# Side-chain changes in a minibinder for a CinA family protein

The starting design was a 63-residue minibinder that laid two helices against a mostly helical surface of a CinA family protein from Terrimonas ferruginea.

Target: MINANLLNPIRDHLIQEQETLAVAESVTSGLLQFMFSQVDEASRFYEGGITVYNLQQKIRQLAVDPVHARQTNCVSEKVAEQMAKHVARLFGSNWGIGITGYASPVPEGNNKVYAYLAIAHGKEICYKGRLEAPEENAMAANQNYYAKSALTKLLMCLEQVVS

Starting design: MTNEEFLTLAFRGIEWMFDNLPDEEFFIYRNLLAGAMYVQNAGGKLSKEDREYVIKVARRFAQ

Structure prediction before any mutation:
Amino acid sequence: MINANLLNPIRDHLIQEQETLAVAESVTSGLLQFMFSQVDEASRFYEGGITVYNLQQKIRQLAVDPVHARQTNCVSEKVAEQMAKHVARLFGSNWGIGITGYASPVPEGNNKVYAYLAIAHGKEICYKGRLEAPEENAMAANQNYYAKSALTKLLMCLEQVVS
Amino acid sequence: MTNEEFLTLAFRGIEWMFDNLPDEEFFIYRNLLAGAMYVQNAGGKLSKEDREYVIKVARRFAQ
């Protein structure tokens, strides 16, 4: 299992605390959902997730702020936070992950490669931040980096929340 | 009100409902407001009656 050193401790924390997780992806296009699905006993903590690949789906599925999302091409800290909070509410999970950004240089991102990641626990944002990736990397490498970063930050959040 | 004002009001309503309503009420009104935002942002037109109803619901909750 790829990333077992992150996924196994995440599973163990969530199962021990009797908590669950859902994910909302854009740029990572289901990769993070796939990573969680590979974990033994995933059904005990993993509620599932959704890929919302454009503005209209972010509005329709996750009730993301349409004015702000349009102004930022859906790539901002606020959009990631809304995705994280709203996916958790949608799936009835304790934790939510939201990620939106660019996996390759495009004019809309000023030819830079970056994403915003947010992690919600209930109504609180446990983590929010910007992830930067090299412009020369292949798209798939950047997507994998973003998904692995989401696992890293989630584990950090779980290690800070002690029952 | 303008379309941008409409969208902003509807989203404010969703934010308040997220923080304050239990699931059985939240999803009913959230689906109404998110659907309205989706239609309006796609360049569609809500009927006058539907637009007025959405505004009424959003104002009830936009605190």

The binder's first helix ran from target Pro66 and Val67 to target Arg89 and Lys123. The second ran back from target Arg89 and Leu90, past Ala63, to Gln56 and Arg70. All structures and binding effects here were computed, not measured.

## 1. Leu7 and Asp23

The first mutant had phenylalanine in place of Leu7, which rested on target Pro66 and Val67, and glutamate in place of Asp23, which formed a salt bridge with target Arg89. The pair likely disfavored complex formation strongly. Phe7 kept the same partners, but Glu23 only grazed Arg89. The longer acid may have been misplaced, although either substitution could have been responsible.

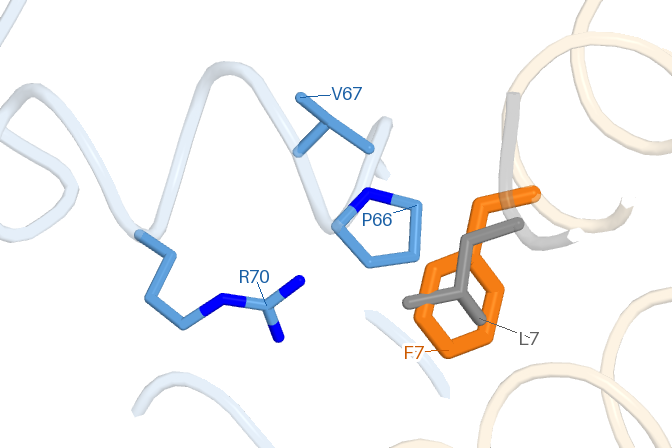
Phenylalanine (orange) in place of Leu7 (gray), with target Pro66, Val67 and Arg70 (blue). In every panel, a dashed line is a polar contact in that particular model; some don't hold up in repeat predictions, and the text doesn't count them.

## 2. Arg30 and Ala42

Glutamate went in place of Arg30, which hydrogen-bonded to the backbone of target Gln61, and valine in place of Ala42, which brushed target Gln56. There was reason to expect much weaker binding. No reliable binding arrangement emerged. Glutamate cannot donate arginine's hydrogen bonds and valine suits helices less than alanine, so both were suspects.

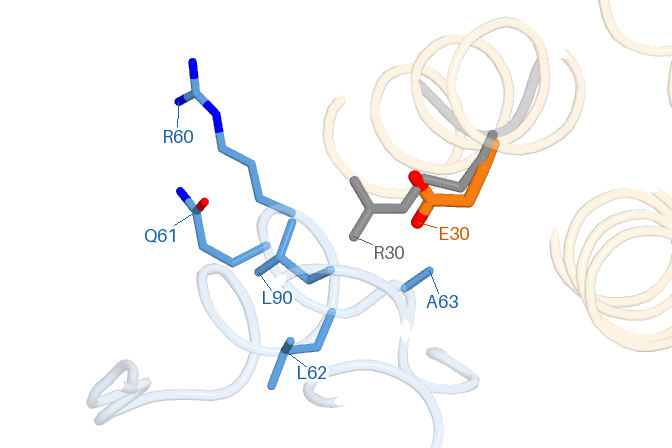
Glutamate in place of Arg30, with target Arg60, Gln61, Leu62, Ala63 and Leu90.

## 3. Asn41

This mutant had tyrosine in place of Asn41, which hydrogen-bonded to target Gln56 and Arg70 and lay against Ile59 and Pro66. The modeled complex suggested looser binding than for the starting design. Tyr41 leaned on target Leu55 and Ile59 but made neither hydrogen bond, so a compact amide probably suited this spot better.

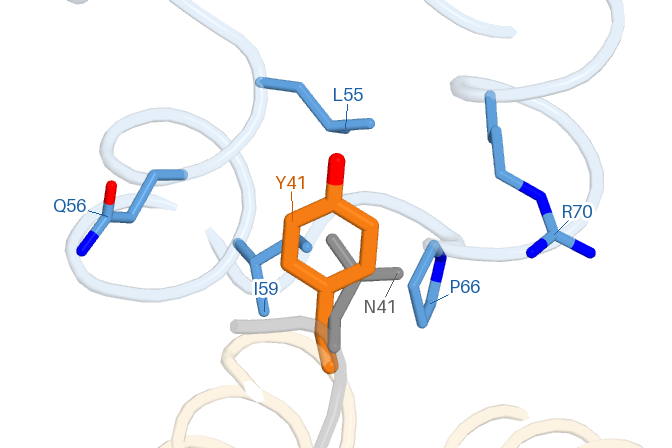
Tyrosine in place of Asn41, with target Leu55, Gln56, Ile59, Pro66 and Arg70.

## 4. Phe26

Isoleucine went in place of Phe26, which lay against target Arg89. Predicted affinity came out far behind the starting design. Ile26 hardly reached Arg89, and binder Phe27 lost its contacts with target Arg89 and Leu90. A flat ring can cover an arginine in a way that a shorter, branched side chain presumably could not.

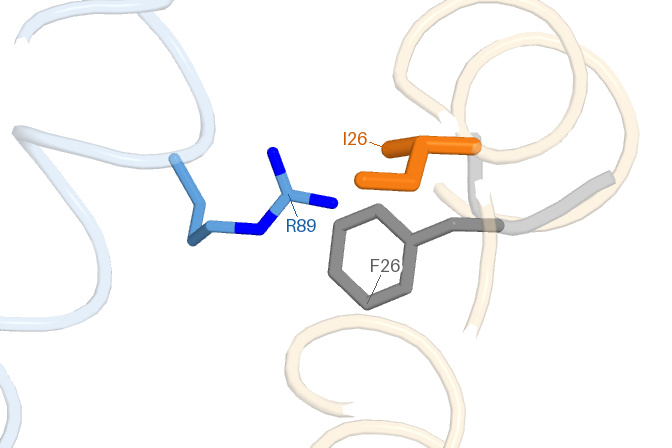
Isoleucine in place of Phe26, with target Arg89.

## 5. Phe27

Next came leucine in place of Phe27, which touched target Arg89 and Leu90. This likely disfavored complex formation by a wide margin. Leu27 had no lasting target contact, suggesting that the position needed the ring's reach as well as hydrophobicity.

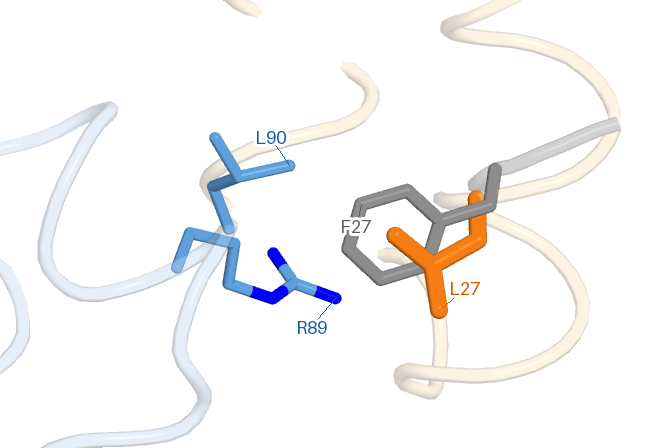
Leucine in place of Phe27, with target Arg89 and Leu90.

## 6. Met17

Isoleucine went in place of Met17, which only skimmed target Arg89. There was reason to expect stronger binding, and this became the best design so far.

The backbone of Ile17 hydrogen-bonded to Arg89. Binder Phe18 traded target Lys85 for Ala63 and Leu90, and binder Asp19 gained a salt bridge with Lys85, while binder Phe27 lost its packing on the target. The less flexible side chain may have helped indirectly, by adjusting how the helix sat.

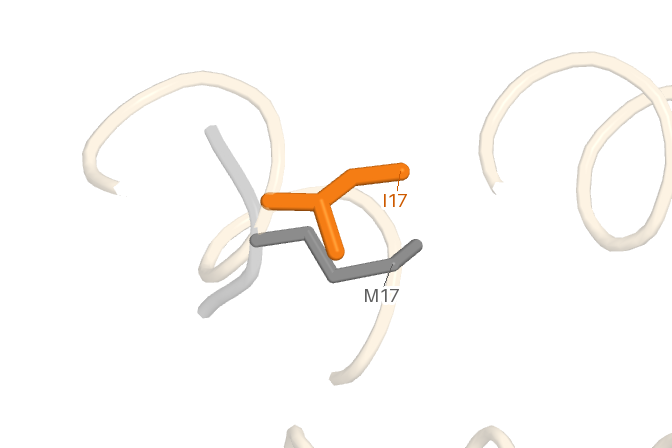
Isoleucine in place of Met17, with no target residue close enough to draw.

## 7. Glu24

This mutant had arginine in place of Glu24, which had no regular partner on the target. The modeled complex suggested no change in binding relative to the best design so far. Arg24 also stayed clear of the target, probably explaining why the charge reversal mattered little. Glu24 was retained.

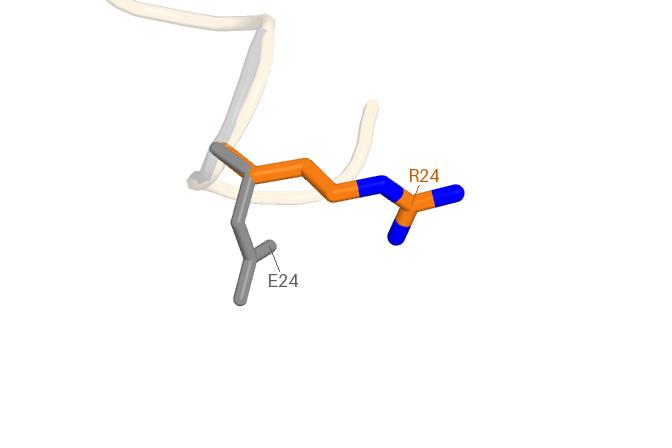
Arginine in place of Glu24, with no target residue close enough to draw.

## 8. Leu21

Tyrosine went in place of Leu21, a loop residue whose backbone hydrogen-bonded to target Arg89. Predicted affinity fell far behind the best design so far. That bond survived, though the one from binder Ile17 disappeared. The contacts did little to explain so large a drop; perhaps the ring crowded the turn between helices.

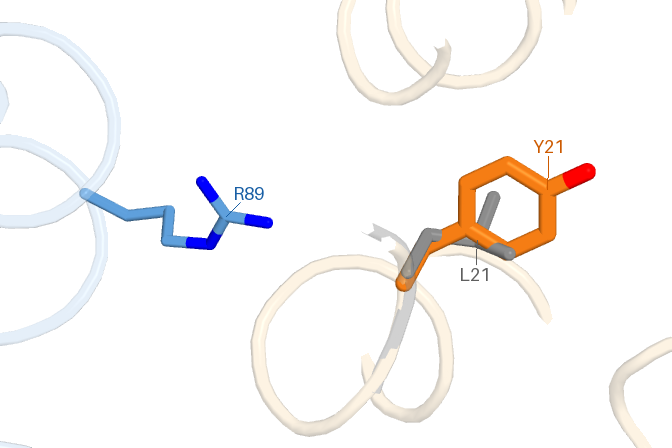
Tyrosine in place of Leu21, with target Arg89.

## 9. Phe26 and Ala34

Here tyrosine went in place of Phe26, by now touching target Arg89 and Leu90, and methionine in place of Ala34, which sat on target Ala63. Together they likely disfavored complex formation. Tyr26 kept only Arg89, while Met34 added a contact with target Arg60. Either the hydroxyl or the bulkier methionine may have disturbed the fit.

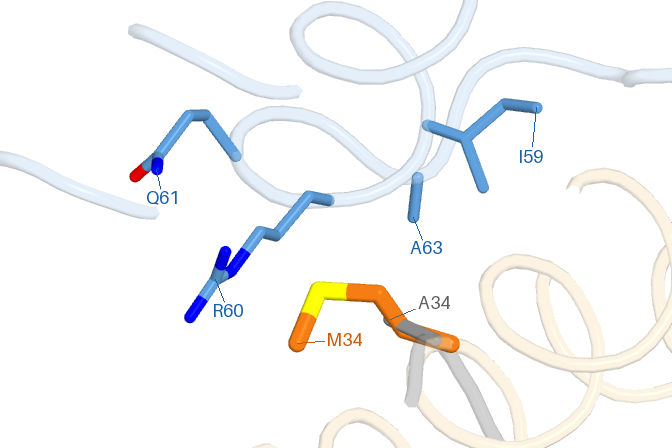
Methionine in place of Ala34, with target Ile59, Arg60, Gln61 and Ala63.

## 10. Gly13 and Glu24

This mutant combined alanine in place of Gly13 with arginine in place of Glu24, neither of which consistently touched the target. There was reason to expect neither stronger nor weaker binding. Both replacements remained off the interface, and since Arg24 alone had appeared neutral, Ala13 probably was too. Neither was kept.

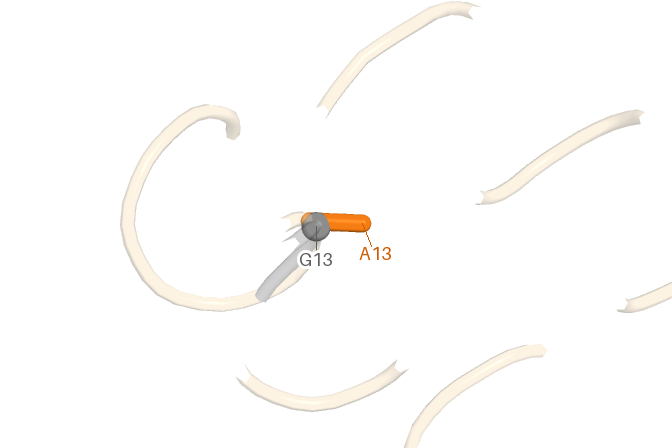
Alanine in place of Gly13, with no target residue close enough to draw.

## 11. Ile28

Arginine went in place of Ile28, which lacked a persistent target contact. The modeled complex suggested unchanged binding, and the best design so far stood. Arg28 found no partner either. Contacts shifted around binder Phe18 and Phe27, and Ile17 lost its backbone bond, apparently with little net effect.

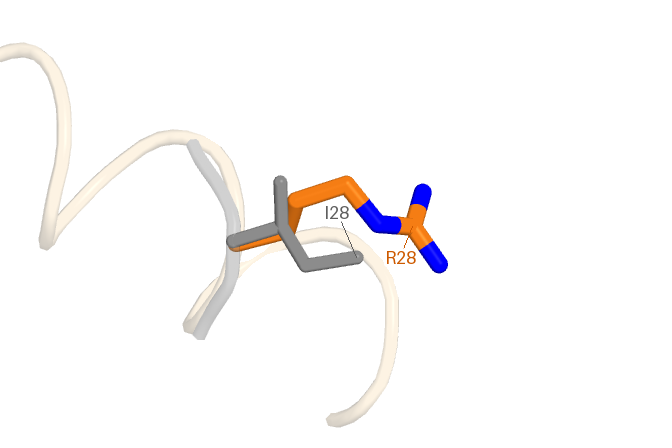
Arginine in place of Ile28, with no target residue close enough to draw.

## 12. Leu7

Valine went in place of Leu7, which covered target Pro66 and Val67. Computed affinity came out behind the best design so far. Val7 reached only Pro66, so the shorter side chain probably left part of this nonpolar patch uncovered.

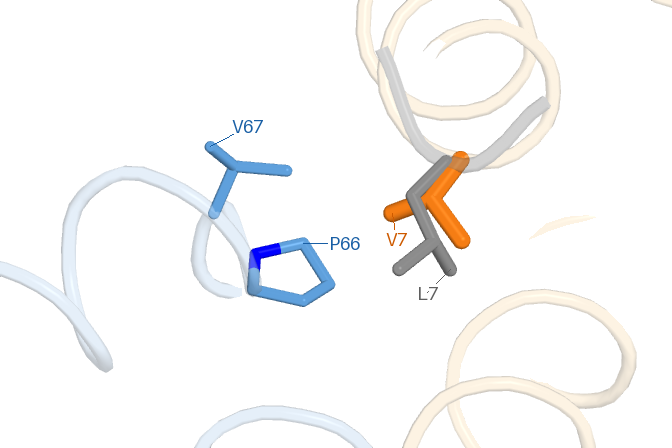
Valine in place of Leu7, with target Pro66 and Val67.

## 13. Thr8 and Ala42

This mutant had tryptophan in place of Thr8, at the fringe of target Val67, and threonine in place of Ala42, at the fringe of target Gln56. The pair likely disfavored complex formation severely. The binder could not be placed with confidence. As in mutant 2, position 42 had received a β-branched residue, hinting at limited room, but the large tryptophan could equally have been the cause.

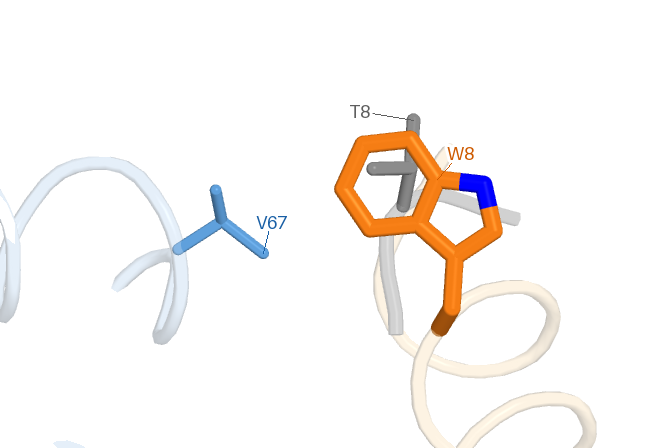
Tryptophan in place of Thr8, with target Val67.

## 14. Phe26

Valine went in place of Phe26, which contacted target Arg89 and Leu90. There was reason to expect far weaker binding. Val26 scarcely met Arg89, and binder Arg30 lost a hydrogen bond to the backbone of target Arg60. As with isoleucine, losing the ring's broad face was the probable cause.

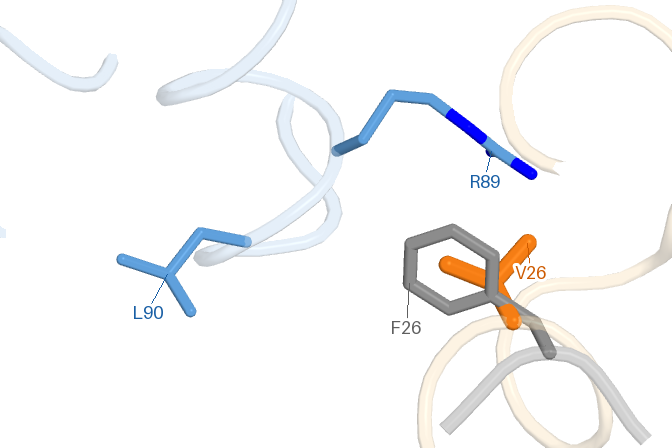
Valine in place of Phe26, with target Arg89 and Leu90.

## 15. Ile28 and Gln40

Arginine went in place of Ile28 and isoleucine in place of Gln40, both positions without steady target contacts. The modeled complex suggested tighter binding, making this the best design so far.

Neither new residue engaged the target. Binder Phe18 returned to target Lys85 and Lys123, and binder Phe27 to Arg89, while Ile17's backbone bond was lost. Arg28 alone had caused similar shifts without a gain, which pointed to Ile40, by itself or together with Arg28. The contacts did not explain why.

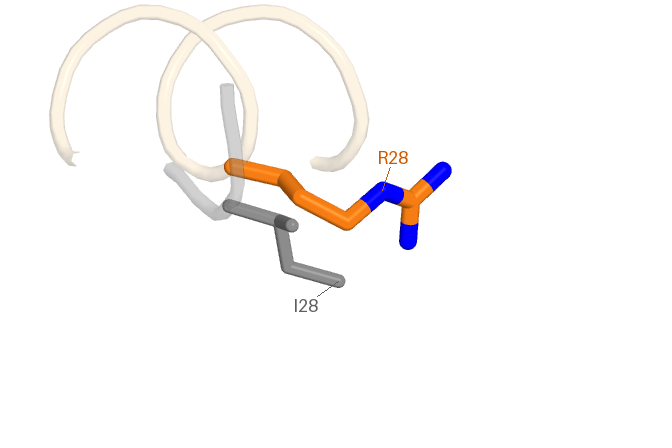
Arginine in place of Ile28, with no target residue close enough to draw.

## 16. Asp23

Glutamine went in place of Asp23, the salt-bridge partner of target Arg89. Predicted affinity trailed the best design so far. Gln23 made only glancing contact, and binder Phe27 also left Arg89. Together with the glutamate in mutant 1, this suggested that aspartate's short length mattered, possibly alongside its charge.

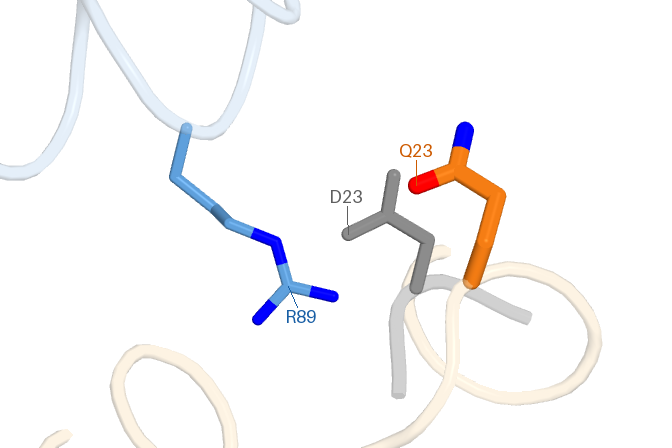
Glutamine in place of Asp23, with target Arg89.

## 17. Asp19

Glutamate went in place of Asp19, whose backbone hydrogen-bonded to target Lys123. This likely left complex formation unaffected, and Asp19 stayed. Glu19 made the same bond, as one might expect for a main-chain interaction.

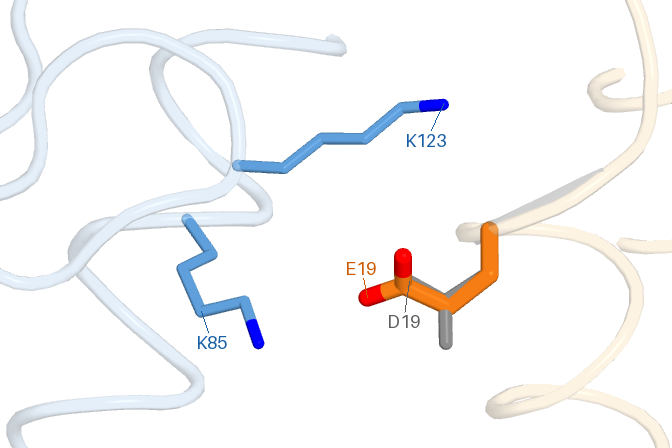
Glutamate in place of Asp19, with target Lys85 and Lys123.

## What the predictions favor

The best design overall was mutant 15, with isoleucine in place of Met17, arginine in place of Ile28 and isoleucine in place of Gln40. It was predicted to bind far better than the start, with a confidently modeled interface.

Final design: MTNEEFLTLAFRGIEWIFDNLPDEEFFRYRNLLAGAMYVINAGGKLSKEDREYVIKVARRFAQ

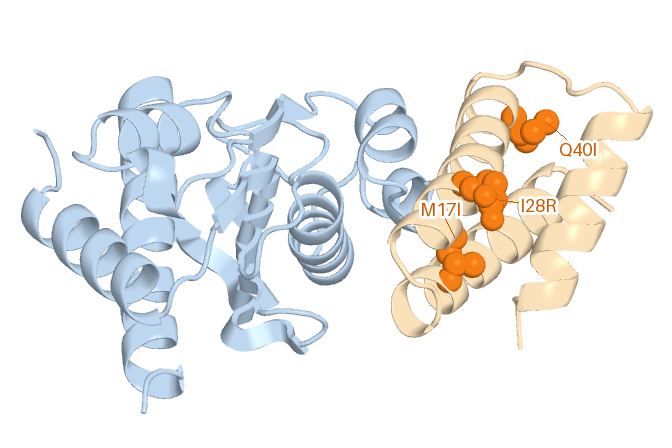
The final complex, with the target pale blue, the binder pale orange and the side chains that differ from the start as orange spheres.

The predictions favored surrounding target Arg89 with phenylalanines at binder positions 18, 26 and 27, a short acid at 23 and the loop backbone at Leu21. Elsewhere, they favored leucine at 7 over target Pro66 and Val67, and a small amide at 41 between target Gln56 and Arg70.

Binder Arg30 bonded to the target backbone at Arg60 and Gln61, and Ala34 sat on target Ala63, but neither was changed alone. Binder Phe11, Ile14, Met37 and Tyr38 supplied further packing and, like Phe18, were never varied.

The predictions argued against aliphatic replacements at binder positions 26 and 27, tyrosine at 21 or 41, valine at 7, glutamine at 23 and, less certainly, branching at 42. The predicted gains came from keeping the main contact residues and changing positions whose side chains had little direct contact with the target.